The target is a DUF433 domain-containing protein from Cyanophyceae.

Target sequence: MCQPESSFHFPDRQAMNMTLDELRTHLLALTPAEKTEIVHLLVQSLGNSWPGIEKVSGVVGGDACLVGTRIPVWDLVQYRHLGASDAKILEAYPQLTATHLAQAWSYAEAHPEEIQRAIEQNEAA

Starting binder, a nanobody numbered sequentially from its first residue: QVQLVESGGGLVQPGGSLRLSCAASRSIDGVEIVGWYRQAPGKERESVASHVLGDIENYADSVKGRFTISRDNAKNTVYLQMNSLKPEDTAVYYCTTRDRYERGRSWGQGTQVTVSS

Here is the predicted structure of the unmutated complex.
């Protein structure tokens, strides 16, 4: 990817008073070089966080967990492999929503080796 | 840590039955997965049966219809009823539990099952 010499920055979210529609209009008006820079920034940012997932030192050994919980993604994946439906998992974990599960499944799909390794380590323990 | 003690193994003729028990040192009511694994000589440990999230049962294809997992939370005990036993069921049988929010599994010491005429 070519890295442009100039930098275009939007203010942080607290300084911006615009809707997504307004932002779209500004983005479409950019020059091709500016658009390339924004695409590069967005691609870089996609690896910074995963919606609803966090790794916190000292929480389940640092494993990927649903944000604000001690529920690791690999645990949920293991239940699914053992035949649990989403509805059954939500019944067992009343603090979770369908959105939490969707985020866990999306994470697991993107990180299959990490999740499989965690499951195997838990079984070997 | 939960300590698990298996019992009920022994020598049985083909076609016979055994009931394995696994006594837990404390309540298993919060345990999300209880299960039985087995290991035959020279083979890797394999899952036999599991009881997941209160009522989901899984069985290895080789034991479906012959083995039944159950548990009695009041007695902190997990059971494996083994019917129509075959020589290929010969193995050391291990009880295992997985608690919610915990990393790792608890394993018992195993009980020997030998199916031989």
């Amino acid at each position: 990817m070519c890295q442009p010499e100039s930098s275009f920055h939007f203010p942080d979210r607290q300084a911006m008073n615009m809707t997504l529609d307004e932002l779209r209009t500004h983005l479409l008006a950019l020059t091709p070089a500016e658009k390339t820079e924004i695409v590069h920034l967005l691609v870089q940012s996609l690896g910074n966080s995963w919606p609803g997932i966090e790794k916190v030192s000292g929480v389940v050994g640092g494993d990927a967990c649903l944000v604000g919980t001690r529920i690791p993604v690999w645990d949920l994946v293991q239940y699914r492999h053992l035949g649990a439906s989403d509805a059954k998992i939500l019944e067992a974990y009343p603090q979770l929503t369908a959105t939490h599960l969707a985020q866990a499944w999306s994470y697991a799909e993107a990180h299959p080796e990490e999740i499989q390794r965690a499951i195997e380590q838990n079984e070997a323990a | 840590q939960v300590q698990l003690v298996e019992s009920g193994g022994g020598l049985v003729q083909p076609g016979g039955s055994l009931r394995l028990s696994c006594a837990a040192s404390r309540s298993i009511d919060g345990v999300e997965i209880v299960g039985w694994y087995r290991q035959a000589p020279g083979k890797e440990r394999e899952s036999v049966a599991s009881h997941v999230l209160g009522d989901i049962e899984n069985y290895a294809d080789s034991v479906k219809g012959r083995f039944t997992i159950s548990r009695d939370n009041a007695k902190n005990t997990v059971y494996l009823q083994m019917n129509s036993l075959k020589p290929e069921d010969t193995a050391v049988y291990y009880c295992t539990t997985r608690d919610r929010y915990e990393r790792g599994r608890s394993w018992g010491q195993g009980t020997q099952v030998t199916v031989s005429s």

Both the structures and the outcomes below are computed: every change in binding is a prediction, and none has been measured.

Problem: In the starting design, Leu53 of the binder's CDR2 packs against the target's Tyr79, Lys88, Ile89 and Ala92, and its backbone hydrogen-bonds to Lys88. How does Leu53Arg alter the way the binder recognises the target?

Solution: Recognition is predicted to worsen, and by a large margin, so Leu53 stays. The model does not settle on a position for Arg53, so its new contacts cannot be read. A likely reason is that a long, positively charged side chain suits neither the greasy part of this surface nor the neighbouring positive charge of Lys88.

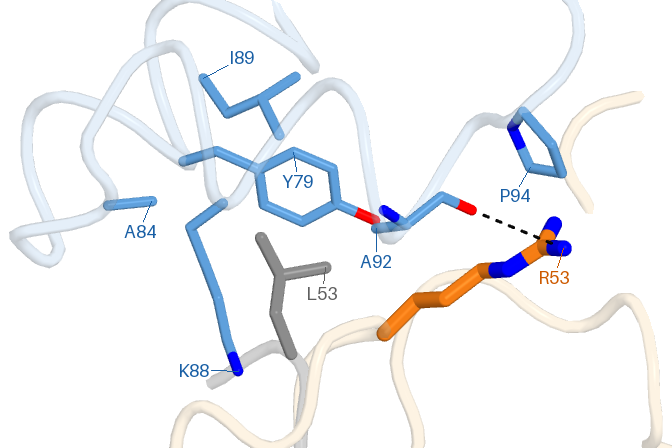
Leu53Arg in close-up, with the old side chain in gray, the new one in orange and target residues including Tyr79, Lys88, Ile89 and Ala92 in blue. Dashes in these pictures mark polar contacts in a single prediction; only those that persist from model to model count as bonds in the text.

Problem: Arg105, in the binder's CDR3, only grazes the target's Gln78, Asn122, Glu123 and Ala125. Should Arg105Tyr go into the affinity-maturation round?

Solution: Optional; predicted binding is about the same, and the best design so far keeps Arg105. Tyr105 now packs on Glu123, and the binder's Arg98 picks up a hydrogen bond to Tyr79. The old residue was doing little here, and the modest new contacts appear to add little.

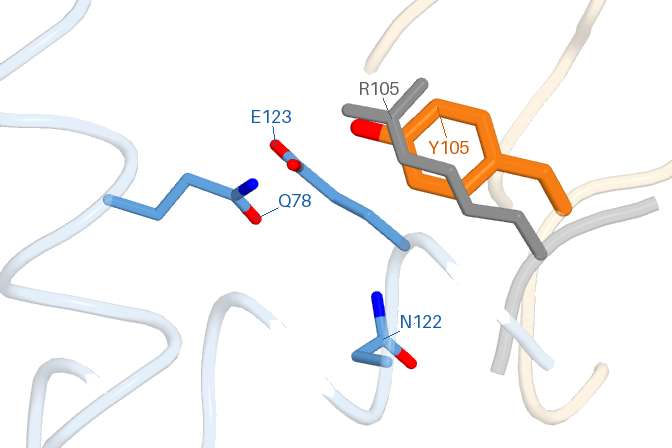
Arg105Tyr in close-up, with the target's Gln78, Asn122 and Glu123.

Problem: Asp55, in CDR2, forms a salt bridge with the target's Lys88. Would Asp55Ser be considered an affinity-maturing change?

Solution: No, predicted affinity stays about flat, and Asp55 is retained. Ser55 has no charge, but it is small and polar and makes a hydrogen bond to Lys88. That bond may be enough to stand in for the salt bridge.

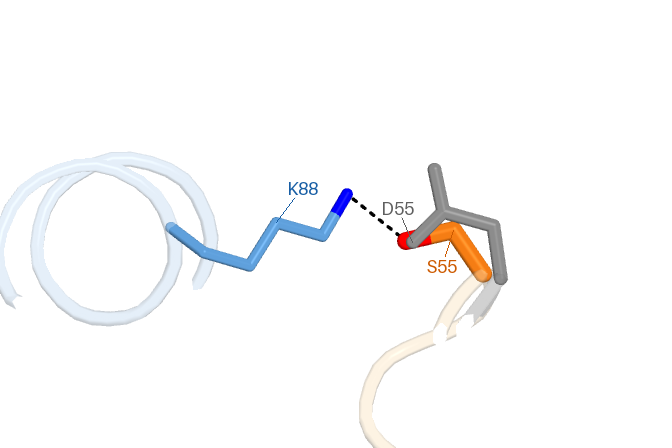
Asp55Ser in close-up, with the target's Lys88.

Problem: The same Asp55, with its salt bridge to Lys88, is now replaced by a large aromatic residue. Tell me whether the Asp55Trp variant gains or loses affinity for the target.

Solution: It is predicted to lose affinity, so Asp55 stays once more. No reliable placement emerges for Trp55, and its contacts remain unknown. What is certain is that tryptophan cannot form the salt bridge, and its bulk may be hard to fit beside Lys88.

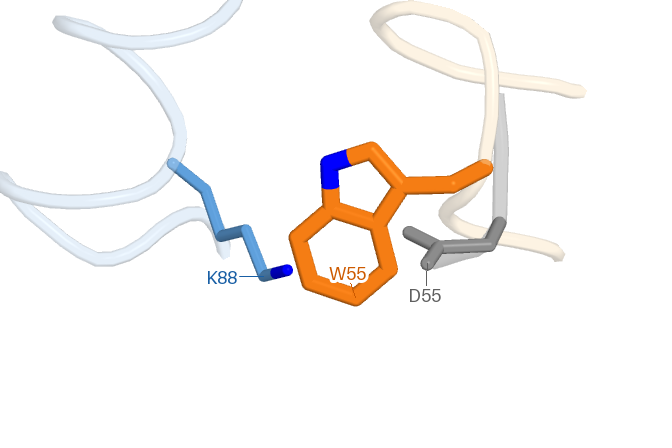
Asp55Trp in close-up, with the target's Lys88.

Problem: Arg98, in CDR3, packs on the target's Trp74 and forms a salt bridge with Asp75. How would you characterise the impact of Arg98Ala on the bound state?

Solution: The bound state is predicted to be destabilised, and Arg98 is kept. The model gives no dependable position for Ala98. Alanine has neither the charge to pair with Asp75 nor the length to cover much of Trp74, which probably accounts for the loss.

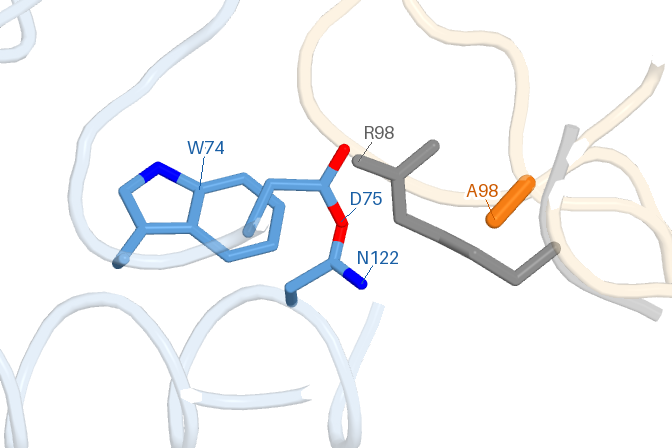
Arg98Ala in close-up, with the target's Trp74, Asp75 and Asn122.

Problem: Glu32, in CDR1, packs on the target's Tyr79. Does the Glu32Tyr variant hold on to the target more tightly?

Solution: Seemingly yes; binding is predicted to improve, and Tyr32 is carried forward into the best design so far. Tyr32 packs on Tyr79, Ala92 and Tyr93, and its side chain hydrogen-bonds to the backbone of Ala92. The binder's Arg100 loses its own hydrogen bond to that backbone. An aromatic side chain plausibly suits this patch, with its two tyrosines, better than a charged one does.

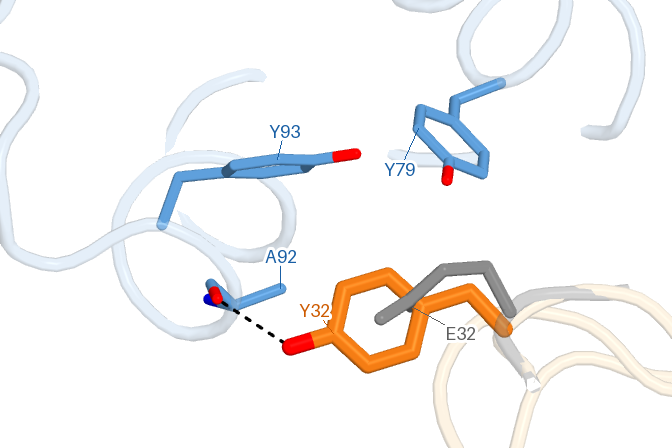
Glu32Tyr in close-up, with the target's Tyr79, Ala92 and Tyr93.

Problem: With Tyr32 in place, Arg105 packs on the target's Glu123 and forms a salt bridge with it. How does Arg105Tyr alter the way this binder recognises the target?

Solution: Recognition is predicted to be essentially unchanged, and Arg105 remains. Tyr105 hydrogen-bonds to Gln78, shares a backbone-to-backbone hydrogen bond with Asn122, and packs on Asn122 and Glu123. These gains may simply offset the lost salt bridge.

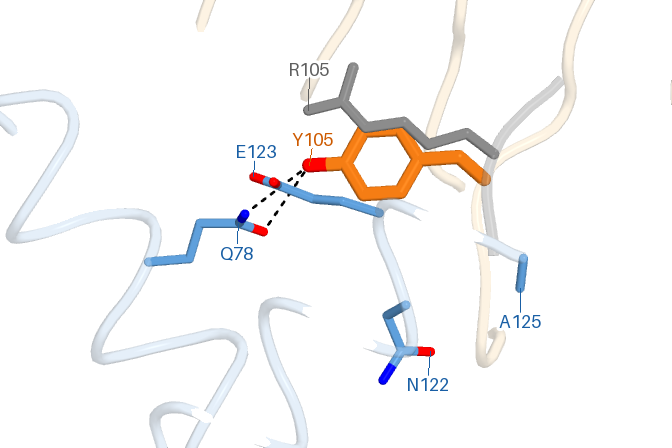
Arg105Tyr in the Tyr32 background, with the target's Gln78, Asn122, Glu123 and Ala125.

Problem: Tyr32 packs on the target's Tyr79, Ala92 and Tyr93 and hydrogen-bonds to the backbone of Ala92. Should Tyr32Thr go into the affinity-maturation round?

Solution: Yes; it seems to boost predicted binding by a large margin, and Thr32 replaces Tyr32 in the best design so far. Thr32 itself touches less, packing on Tyr79 and hydrogen-bonding to it. Elsewhere in the binder, Ile33 gains packing on Gln78 and Leu82, and Leu53 on Ile89, while Val52 loses Tyr79, Arg98 loses a hydrogen bond to Gln78, and Tyr101 loses Arg70. This mixed tally does not explain so large a gain. At most, a small polar residue may let its neighbours settle better.

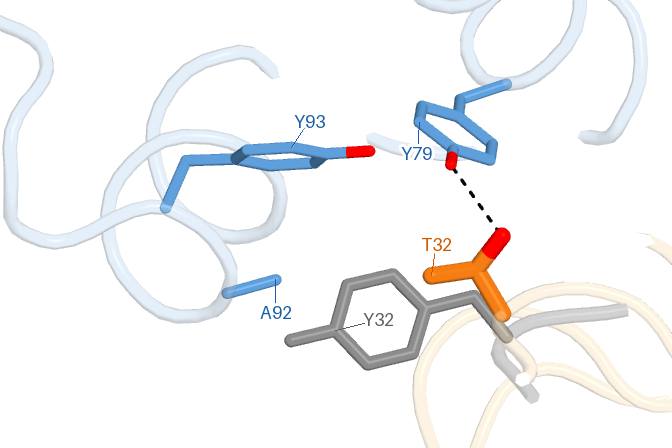
Tyr32Thr in close-up, with the target's Tyr79, Ala92 and Tyr93.

Problem: With Thr32 in place, Arg105 packs on the target's Glu123. Would Arg105Tyr be considered an affinity-maturing change in this background?

Solution: Yes, it is predicted to mature affinity, and Tyr105 joins Thr32 in the best design so far. Tyr105 packs on Trp74 and Glu123, hydrogen-bonds to Gln78, and shares a backbone-to-backbone hydrogen bond with Asn122. In exchange, Ile33 loses its packing on Gln78, and Gly104 its backbone hydrogen bond to Asn122. The contact with Trp74 is absent from both earlier tests of this substitution, so aromatic packing there may be what tips the balance.

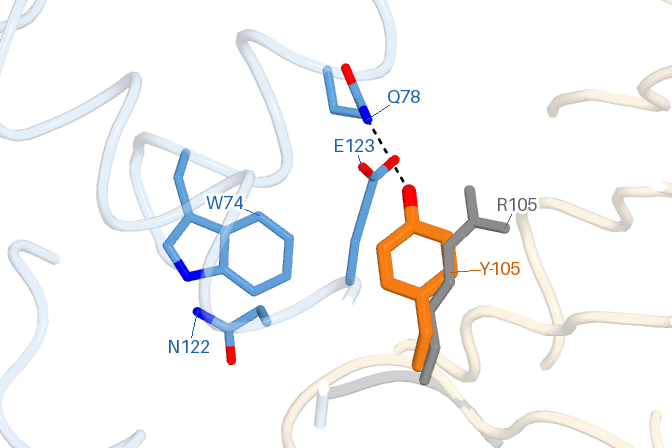
Arg105Tyr in the Thr32 background, with the target's Trp74, Gln78, Asn122 and Glu123.

Problem: Asp55 still holds its salt bridge with the target's Lys88. Tell me whether the Asp55Arg variant gains or loses affinity for the target.

Solution: It is predicted to lose affinity, and Asp55 is kept. Arg55 merely brushes Lys88, although Tyr105 gains packing on Asn122. Two positive charges repel each other, which is the likely reason for the loss.

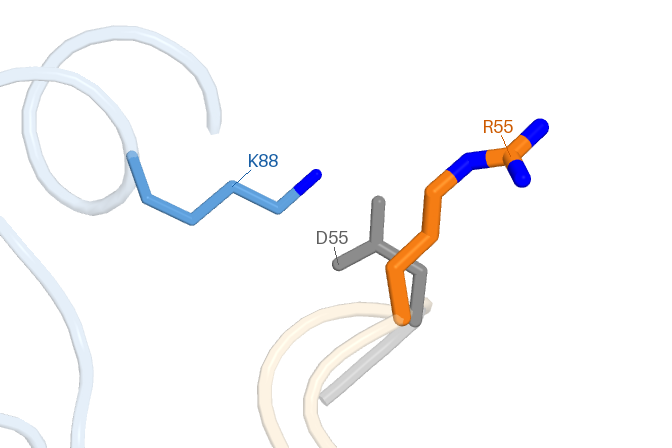
Asp55Arg in close-up, with the target's Lys88.

Problem: Arg100, in CDR3, packs on the target's Tyr93, and its side chain hydrogen-bonds to the backbone of Ala92. How would you characterise the impact of Arg100Met on the bound state?

Solution: The bound state is predicted to be destabilised, so Arg100 stays. Met100 keeps the packing on Tyr93 but loses the hydrogen bond, which a nonpolar side chain cannot supply. That loss probably matters.

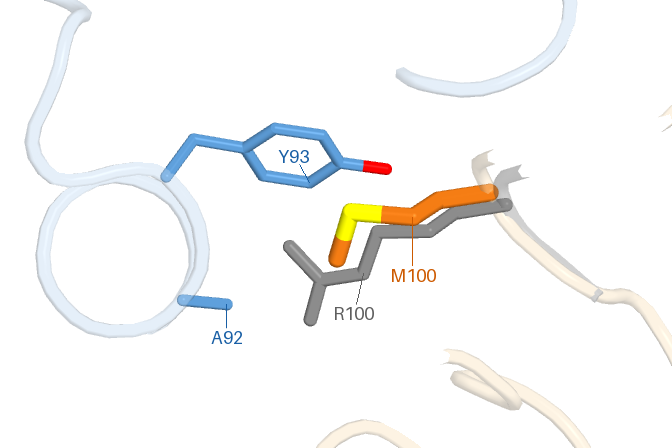
Arg100Met in close-up, with the target's Ala92 and Tyr93.

Problem: Arg100 is now replaced by histidine, which is polar but shorter. Does the Arg100His variant hold on to the target more tightly?

Solution: Seemingly not; its grip is predicted to loosen greatly, and Arg100 is retained. His100 also packs on Tyr93 without the hydrogen bond to Ala92's backbone. Nearby, Gly104 gains a backbone hydrogen bond to Asn122 and Tyr105 packs on Asn122, but Tyr105 loses its hydrogen bond to Gln78. The missing bonds fit a loss, though the contacts do not clearly show why histidine fares worse than methionine.

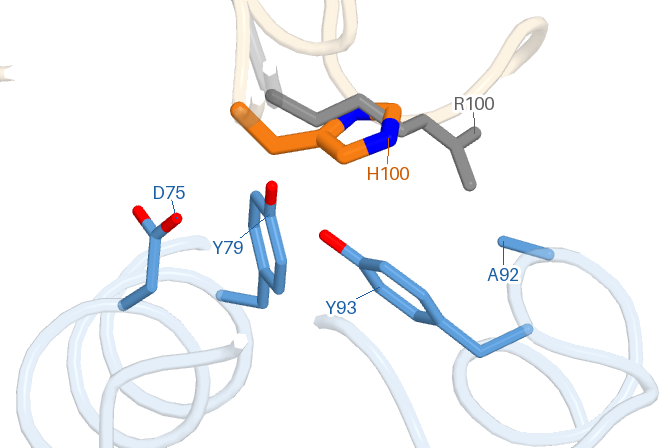
Arg100His in close-up, with the target's Asp75, Tyr79, Ala92 and Tyr93.

Problem: Asp55 is exchanged for the other acidic residue, one carbon longer, opposite the target's Lys88. How does Asp55Glu alter the way the binder recognises the target?

Solution: Recognition is predicted to be about the same, and Asp55 remains. Glu55 keeps the salt bridge and also packs on Lys88, while Ile56 gains packing on Gly83. With the negative charge preserved, the extra length seems to make little difference.

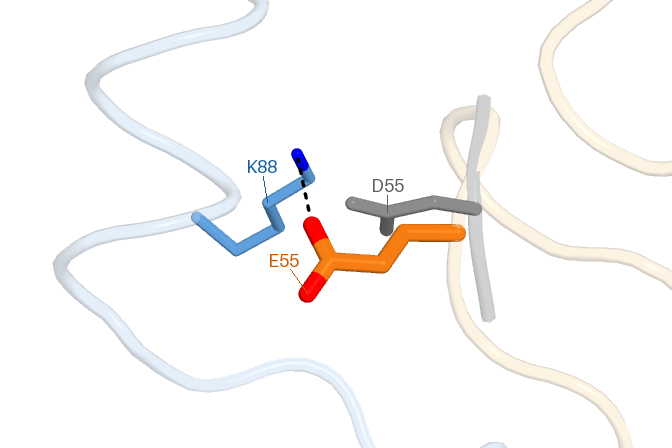
Asp55Glu in close-up, with the target's Lys88.

Problem: Ser50, in CDR2, only skims the target's Leu82. Should Ser50Met go into the affinity-maturation round?

Solution: No; it seems to undermine predicted binding, and Ser50 stays. Met50 also does no more than skim Leu82. Ile56 gains packing on Gly83 and Lys88, and Asn58 on Leu82, so the contacts do not explain the loss.

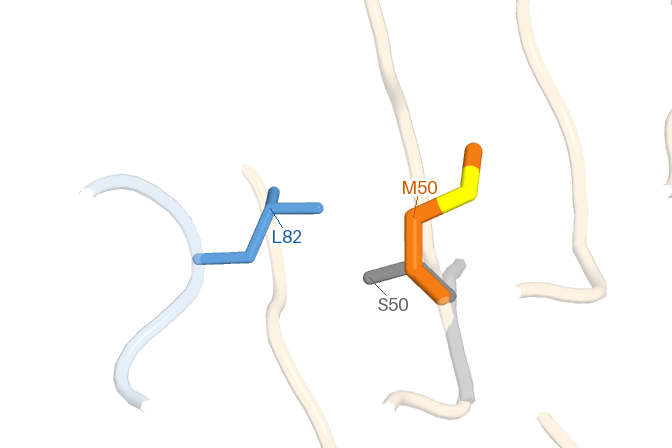
Ser50Met in close-up, with the target's Leu82.

Problem: Leu53 packs on the target's Tyr79, Lys88 and Ile89, and its backbone hydrogen-bonds to Lys88. Would Leu53Met be considered an affinity-maturing change?

Solution: No, it is predicted to erode affinity, and Leu53 is kept. Met53 holds all that packing and adds Ala92, but the backbone hydrogen bond to Lys88 is gone. Losing it may cost more than the added packing returns.

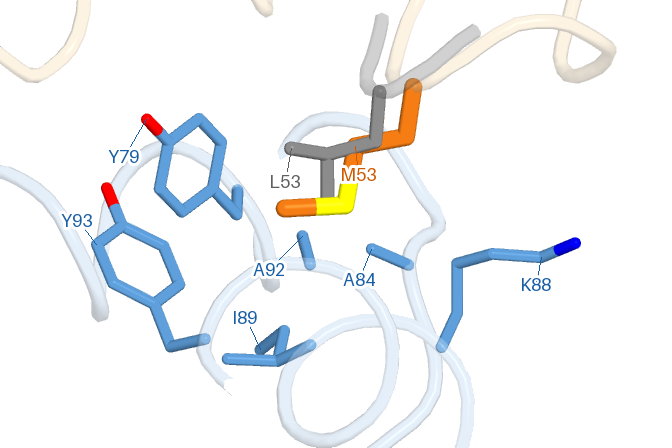
Leu53Met in close-up, with target residues including Tyr79, Lys88, Ile89 and Ala92.

The overall best is therefore the starting design with Glu32Thr and Arg105Tyr, predicted to bind far better than the start.

Final binder sequence: QVQLVESGGGLVQPGGSLRLSCAASRSIDGVTIVGWYRQAPGKERESVASHVLGDIENYADSVKGRFTISRDNAKNTVYLQMNSLKPEDTAVYYCTTRDRYERGYSWGQGTQVTVSS

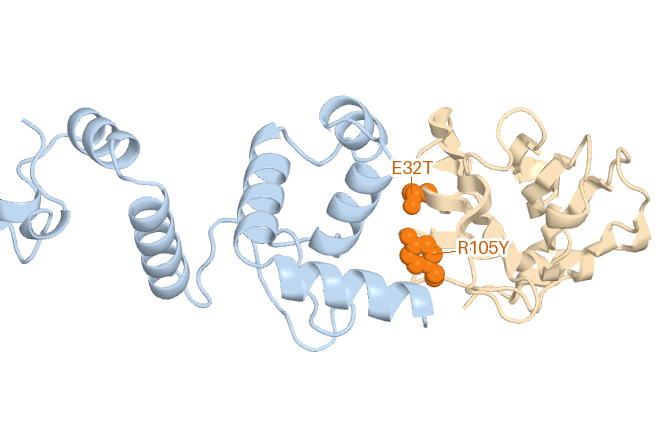
The whole final complex, with the target in pale blue, the binder in pale orange and the side chains that differ from the start as orange spheres.

What does this target want from a binder? The predictions favor leucine at 53, where it packs on Tyr79, Lys88 and Ile89; arginine is strongly disfavored there, and even methionine costs something. Opposite Lys88, position 55 wants an acidic or small polar residue: aspartate, glutamate and serine come out about equal, while arginine and tryptophan do worse. Arginine is the best residue tried at 98, near Trp74 and Asp75, and at 100, beside Ala92 and Tyr93. At position 32, tyrosine beats glutamate and threonine beats tyrosine, for reasons the contacts leave open. Tyrosine at 105 helps only once Thr32 is present, so its value depends on its surroundings, and a substitution that looks neutral can merit another test after the background changes. Serine at 50 is better left alone than swapped for methionine. Above all, avoid placing positive charge near Lys88, and do not judge a substitution by its number of contacts alone.